Biochemist: The target is a pyrimidine/purine nucleoside phosphorylase from Pseudomonadota, possibly one domain of it, and the binder is a nanobody.

Target sequence: MPRWLKKTLGVILPTDKPLTFETHVSEKIEIISGKCFIKRDQSEETEVYHPGEFFTVPANSRFNMQSTEVVDYICHLE

Starting nanobody: QVQLQESGGGLVQAGGSLRLSCAAAGRTSSIYQVGWFRQAPGKEREFVGTMQLDTGKTYYADSVKGRFIISRDNAKNTVYLQMNSLKPEDTAVYYCAAVGSSYYGSPQDFYWGQGTQVTVSS

Where do they meet?

Structural biologist: The site includes the target's L13 to K17 loop and neighbouring strands. The nanobody's CDR1 and CDR2 face that loop, while CDR3 reaches target V11, E22 and H24. Numbering is sequential along each chain, not an antibody scheme. Every structure and binding change here is computed rather than measured.

Biochemist: Does the first mutation, T50I in CDR2, compromise recognition of the target?

Structural biologist: Yes, predicted recognition suffers badly. Binder T50 only grazes target L13 and P14, and with isoleucine no reliable binding arrangement emerges. The larger side chain may not fit there. The starting design remains the running best.

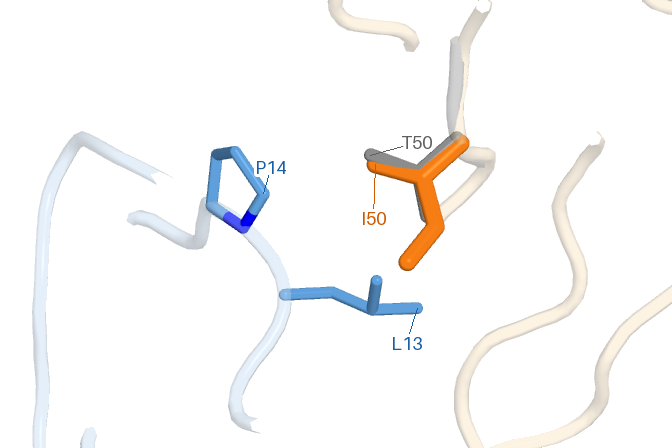
T50I overlaid on the earlier pose, with the old side chain gray, the new one orange, and target L13 and P14 blue. Each close-up shows one of several predicted models, with close polar atoms joined by dashes; the description keeps to bonds found in a majority of the models.

Biochemist: How does S102Y in CDR3 compare with the running best?

Structural biologist: It is predicted to outperform it. The serine has no lasting contact, whereas tyrosine lies against target T20 and E22 and hydrogen-bonds to E22, suggesting that its reach and hydroxyl suit this strand. The pose shifts: binder Y32 gains contacts with target T15 and K17, while binder D54 loses its salt bridge to K17. S102Y is carried forward.

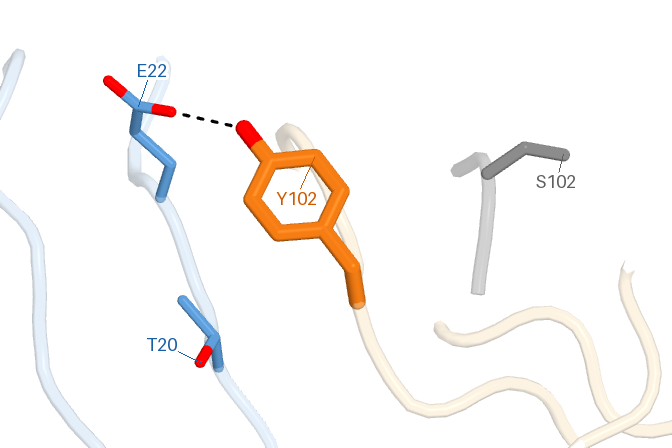
S102Y near target T20 and E22, with the old binder overlaid on the new pose.

Biochemist: Is the variant with T55S, Y102S and Y104G better, worse or the same?

Structural biologist: Far worse, by prediction. Binder position 55 makes no stable contact either way. Restoring serine at 102 removes the contacts just gained, and glycine at 104 trades ring packing against target E22 and H24 for a backbone hydrogen bond to H24. The pose shifts too, and either lost ring could contribute.

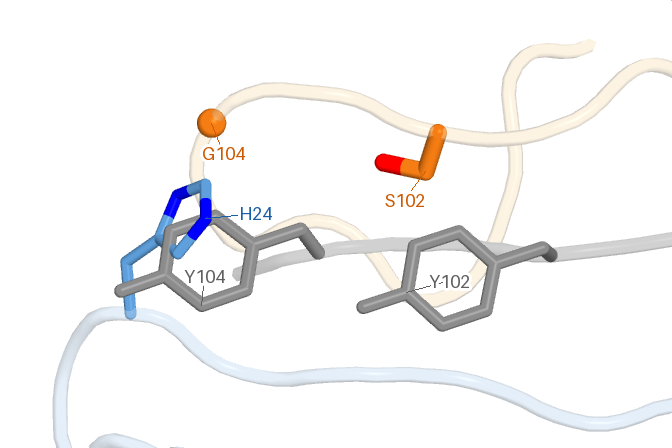
Y104G and Y102S with target H24, the old binder overlaid on the new pose.

Biochemist: Weaker or stronger: the binder with D54S, Y102R and G105A?

Structural biologist: Much weaker in the prediction, with no dependable pose. In the running best, binder D54 skims target K17, Y102 engages target T20 and E22, and G105 pairs its backbone with that of target E22. Alanine might distort that pairing, but this step cannot separate the mutations.

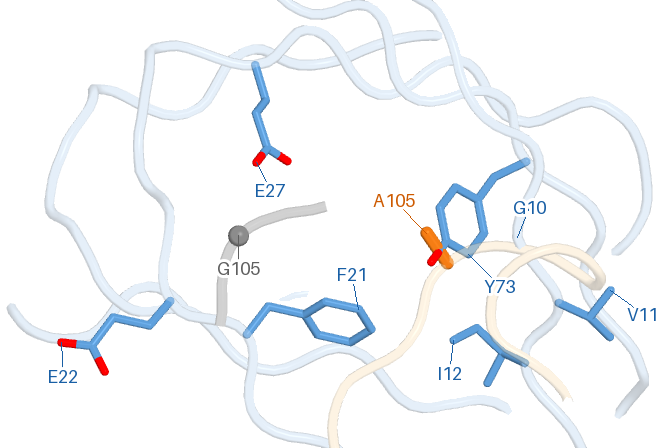
G105A overlaid on the earlier pose, near target residues including V11, F21, E22 and Y73.

Biochemist: Would the F110V variant bind better or worse than the running best?

Structural biologist: It is expected to bind far worse. The CDR3 phenylalanine rests against target V11, and the valine variant has no convincing placement. Shrinking that hydrophobic contact may be costly in this sequence context.

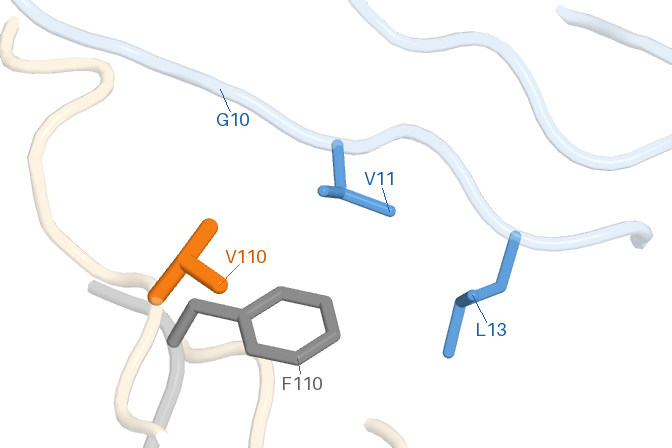
F110V beside target G10, V11 and L13.

Biochemist: Do Q52A, S106M and Q108N together compromise recognition?

Structural biologist: Yes, severely, according to the prediction. All the original side chains form hydrogen bonds: binder Q52 to target T15 and D16, S106 to target E27, and Q108 to target Y73 and the V11 backbone. Removing or shortening these polar groups could explain why no trustworthy complex emerges.

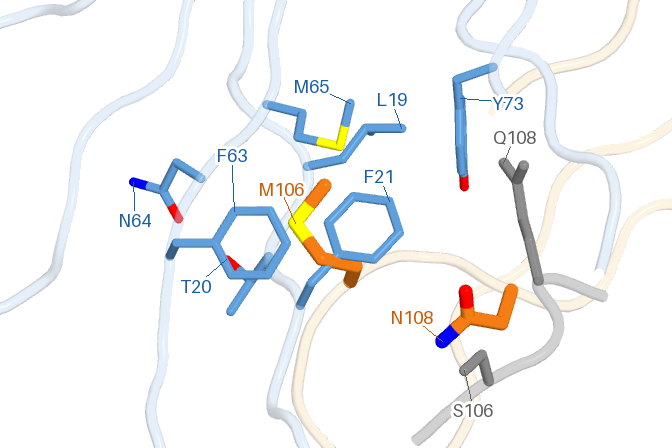
S106M and Q108N overlaid on the earlier pose, near target residues including F21, M65 and Y73.

Biochemist: Evaluate Y103L in CDR3 against the running best.

Structural biologist: It probably underperforms, going by the prediction. Binder Y103 leans on target F21 while its backbone pairs with target T20 and E22. Leucine only brushes that strand, and neighbouring binder S101 and Y102 lose hydrogen bonds too. The ring may hold this stretch in register.

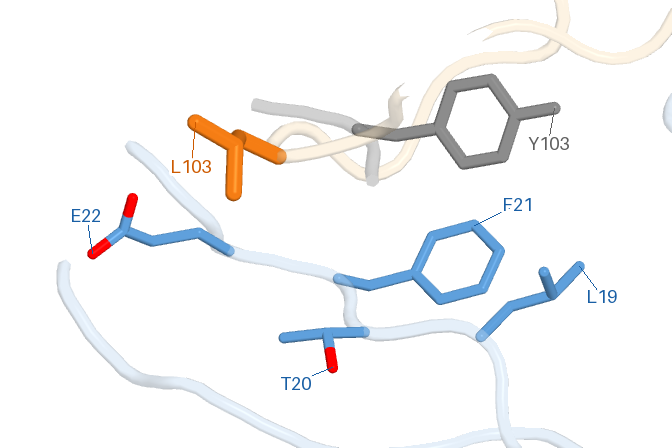
Y103L alongside target L19, T20, F21 and E22.

Biochemist: Is the combination of Q52D, Y102T and F110I better, worse or the same?

Structural biologist: Predicted binding is far worse, and the pose is unresolved. Aspartate would put a negative charge near target D16, while the other mutations remove rings that touch target T20, E22 and V11. No single cause is isolated.

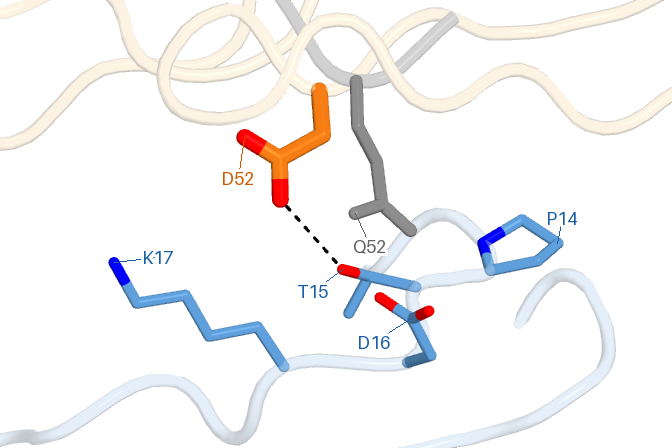
Q52D beside target P14, T15, D16 and K17.

Biochemist: Weaker or stronger with Y32D in CDR1?

Structural biologist: Much weaker, as modelled. The tyrosine hydrogen-bonds to target T15 and nestles against target K17 and L19. Aspartate offers only a salt bridge to K17, and binder K57 and Q108 lose contacts elsewhere. The charge pair apparently cannot replace the ring and hydroxyl.

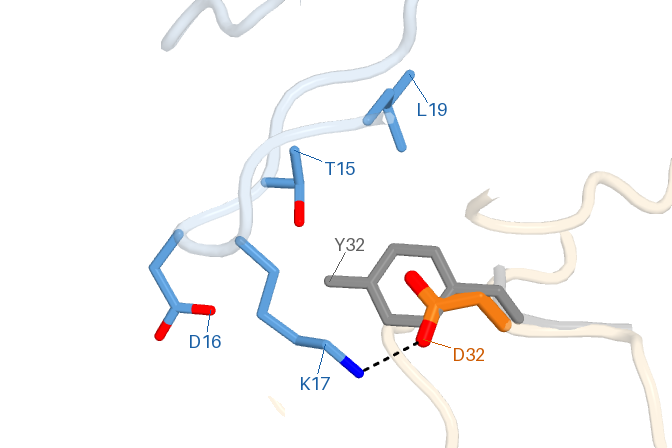
Y32D with target T15, D16, K17 and L19.

Biochemist: Would a variant with S101V, Y103P and F110R bind better or worse?

Structural biologist: Far worse is the prediction, without a credible pose. Binder S101 and Y103 pair with the target strand through their backbones, and proline lacks the amide hydrogen such pairing uses. Arginine would also bring charge beside hydrophobic target V11. Both are plausible contributors.

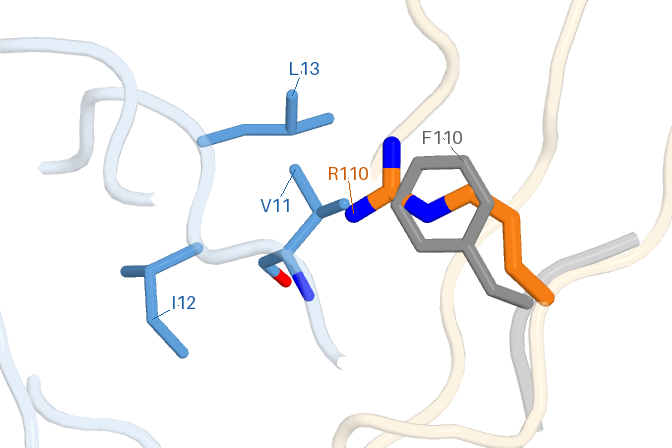
F110R overlaid on the earlier pose, near target V11, I12 and L13.

Biochemist: Do Q52M, Y103I and P107Y compromise recognition?

Structural biologist: Yes, computed recognition falls sharply, leaving the placement uncertain. Methionine cannot reproduce glutamine's hydrogen bonds to the target loop, isoleucine removes the ring against target F21, and tyrosine replaces a rigid proline touching target T8. Their separate costs are unknown.

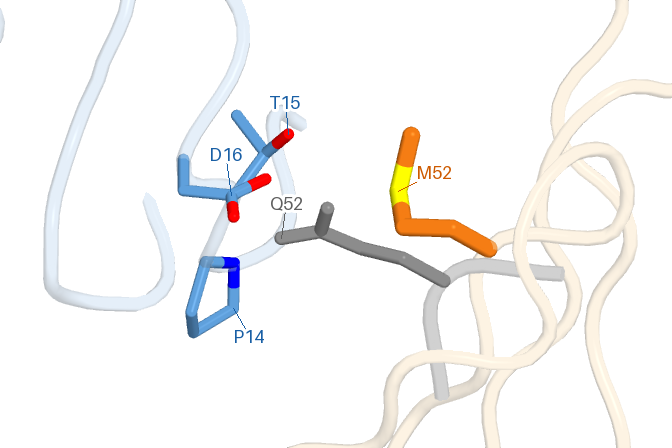
Q52M next to target P14, T15 and D16.

Biochemist: How does S101E in CDR3 fare against the running best?

Structural biologist: It is expected to underperform. Glutamate keeps the backbone bond to target T20 and adds a salt bridge to target K17. However, binder K57 stops packing against target D16, and binder Q108 loses its bond to target V11, though it gains contact with target F21. The losses may outweigh the gains.

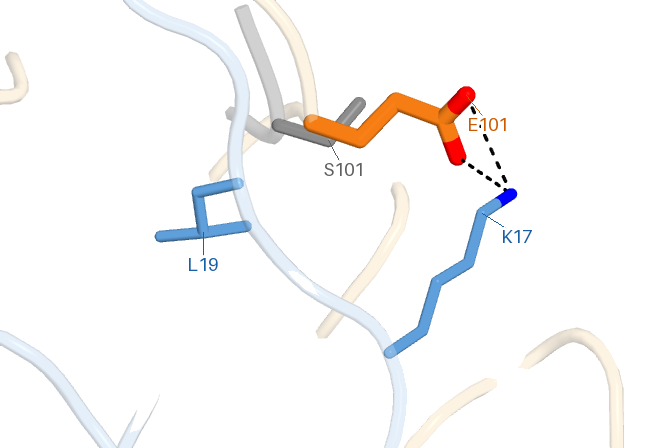
S101E near target K17 and L19.

Biochemist: Better, worse or the same with Y59G, G105P and F110L?

Structural biologist: Far worse in the prediction, with no settled arrangement. Glycine removes the ring covering target P14 and T15, proline could disrupt backbone pairing with target E22, and leucine alters the side chain meeting target V11. The blame cannot be divided.

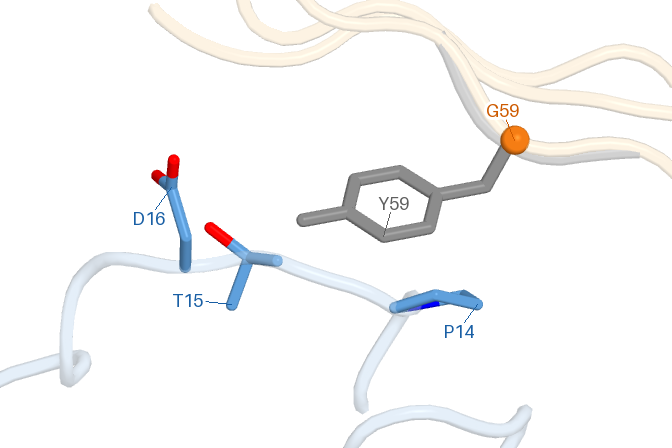
Y59G overlaid on the earlier pose, beside target P14, T15 and D16.

Biochemist: Weaker or stronger: the binder with K57S in CDR2?

Structural biologist: Much weaker, by prediction. Lysine lies against the oppositely charged target D16, which serine scarcely reaches. The pose shifts, and despite some new contacts, binder Y32 loses its hold on target T15 and K17. The long, positive side chain may help position the nanobody.

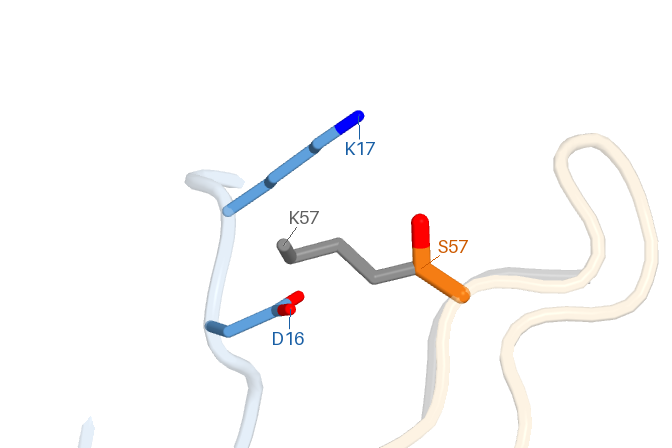
K57S near target D16 and K17, with the old binder overlaid on the new pose.

Biochemist: Would Y32I bind better or worse than the running best?

Structural biologist: It is predicted to bind far worse, and cannot be placed reliably. Isoleucine has neither a hydroxyl for target T15 nor a flat ring for target K17 and L19. Alongside Y32D, this suggests that neither hydrophobicity nor negative charge alone suffices.

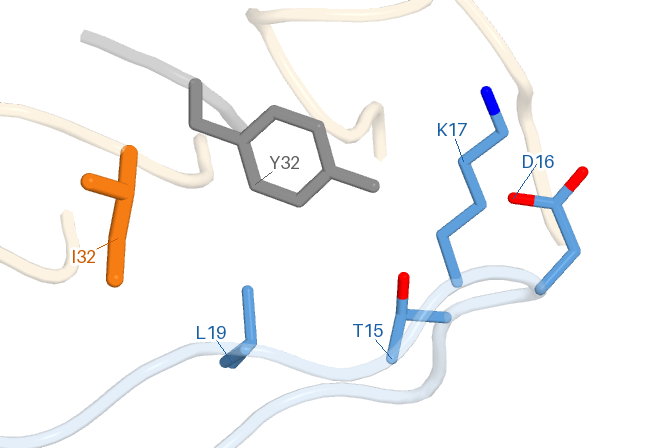
Y32I with target T15, D16, K17 and L19.

Biochemist: Does Y104R in CDR3 compromise recognition?

Structural biologist: Yes, modelled recognition declines. Tyrosine sits against target E22 and H24 and hydrogen-bonds to H24. Arginine hardly meets either, despite a charge complementary to E22, so lost packing may matter in this context.

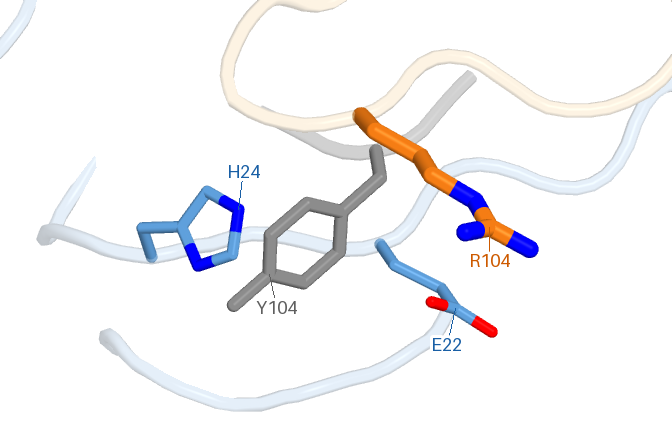
Y104R beside target E22 and H24.

Biochemist: Evaluate Y59W, Y104K and F110V together against the running best.

Structural biologist: This variant is predicted to outperform it, and all three mutations are kept. Tryptophan spreads across target P14, T15 and D16, replacing tyrosine's hydrogen bond to the D16 backbone with broader packing. Lysine retains contact with target E22 but not H24, and valine only skims target L9 to V11. Binder P107 gains target C75 and L77, and binder Q108 gains target F21, while binder Q52 loses some loop contacts. Since F110V alone fares far worse, its companions apparently compensate, but neither can be credited individually.

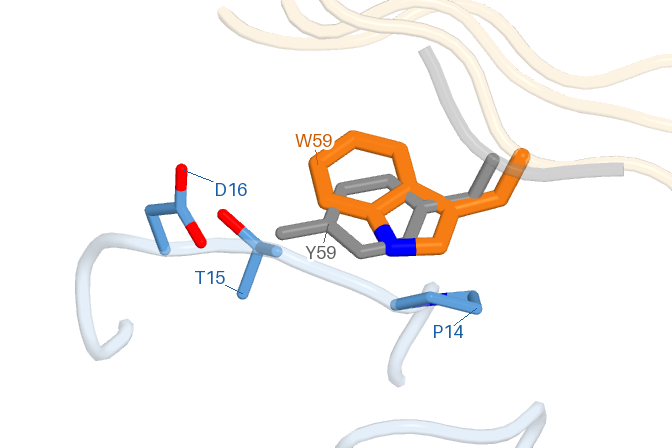
Y59W against target P14, T15 and D16.

Biochemist: Which design is best overall?

Structural biologist: That one, carrying Y59W, S102Y, Y104K and F110V. Its predicted binding is far better than the start's, with moderate confidence in the interface.

Final nanobody: QVQLQESGGGLVQAGGSLRLSCAAAGRTSSIYQVGWFRQAPGKEREFVGTMQLDTGKTWYADSVKGRFIISRDNAKNTVYLQMNSLKPEDTAVYYCAAVGSYYKGSPQDVYWGQGTQVTVSS

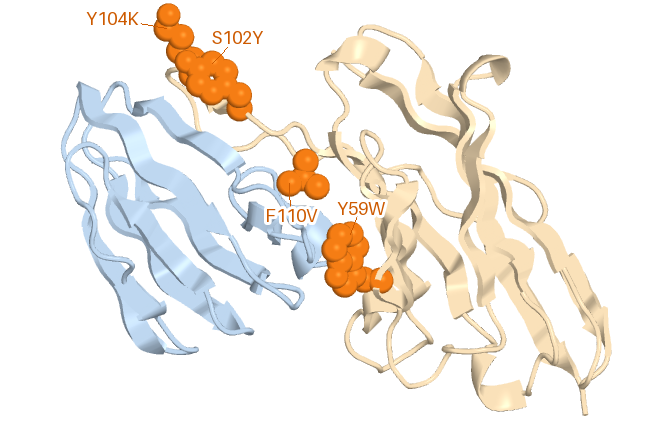
The final complex, with the target pale blue, the binder pale orange and side chains differing from the start as orange spheres.

Biochemist: What does this target want from a binder?

Structural biologist: At the target's L13 to K17 loop, the predictions favor binder tyrosine at 32, hydrogen-bonding glutamine at 52, lysine at 57 and a large aromatic at 59. Along the target's T20 to E22 strand, they favor backbone pairing through binder S101, Y103 and G105, with tyrosines at 102 and 103, and Q108 bonding nearby. The evidence for 52, 59, 105 and 108 rests on contacts and combined mutations. In the final model, framework F37 and F47 also cover target L13 and V70, while binder Y95 and W112 meet target W4.

The predictions disfavor isoleucine at binder position 50, prolines in the pairing stretch, and acidic residues at 32 or 101, even when they bridge to target K17. Binder positions 104 and 110 give up their rings successfully only together and alongside Y59W, so changes there are best judged in combination.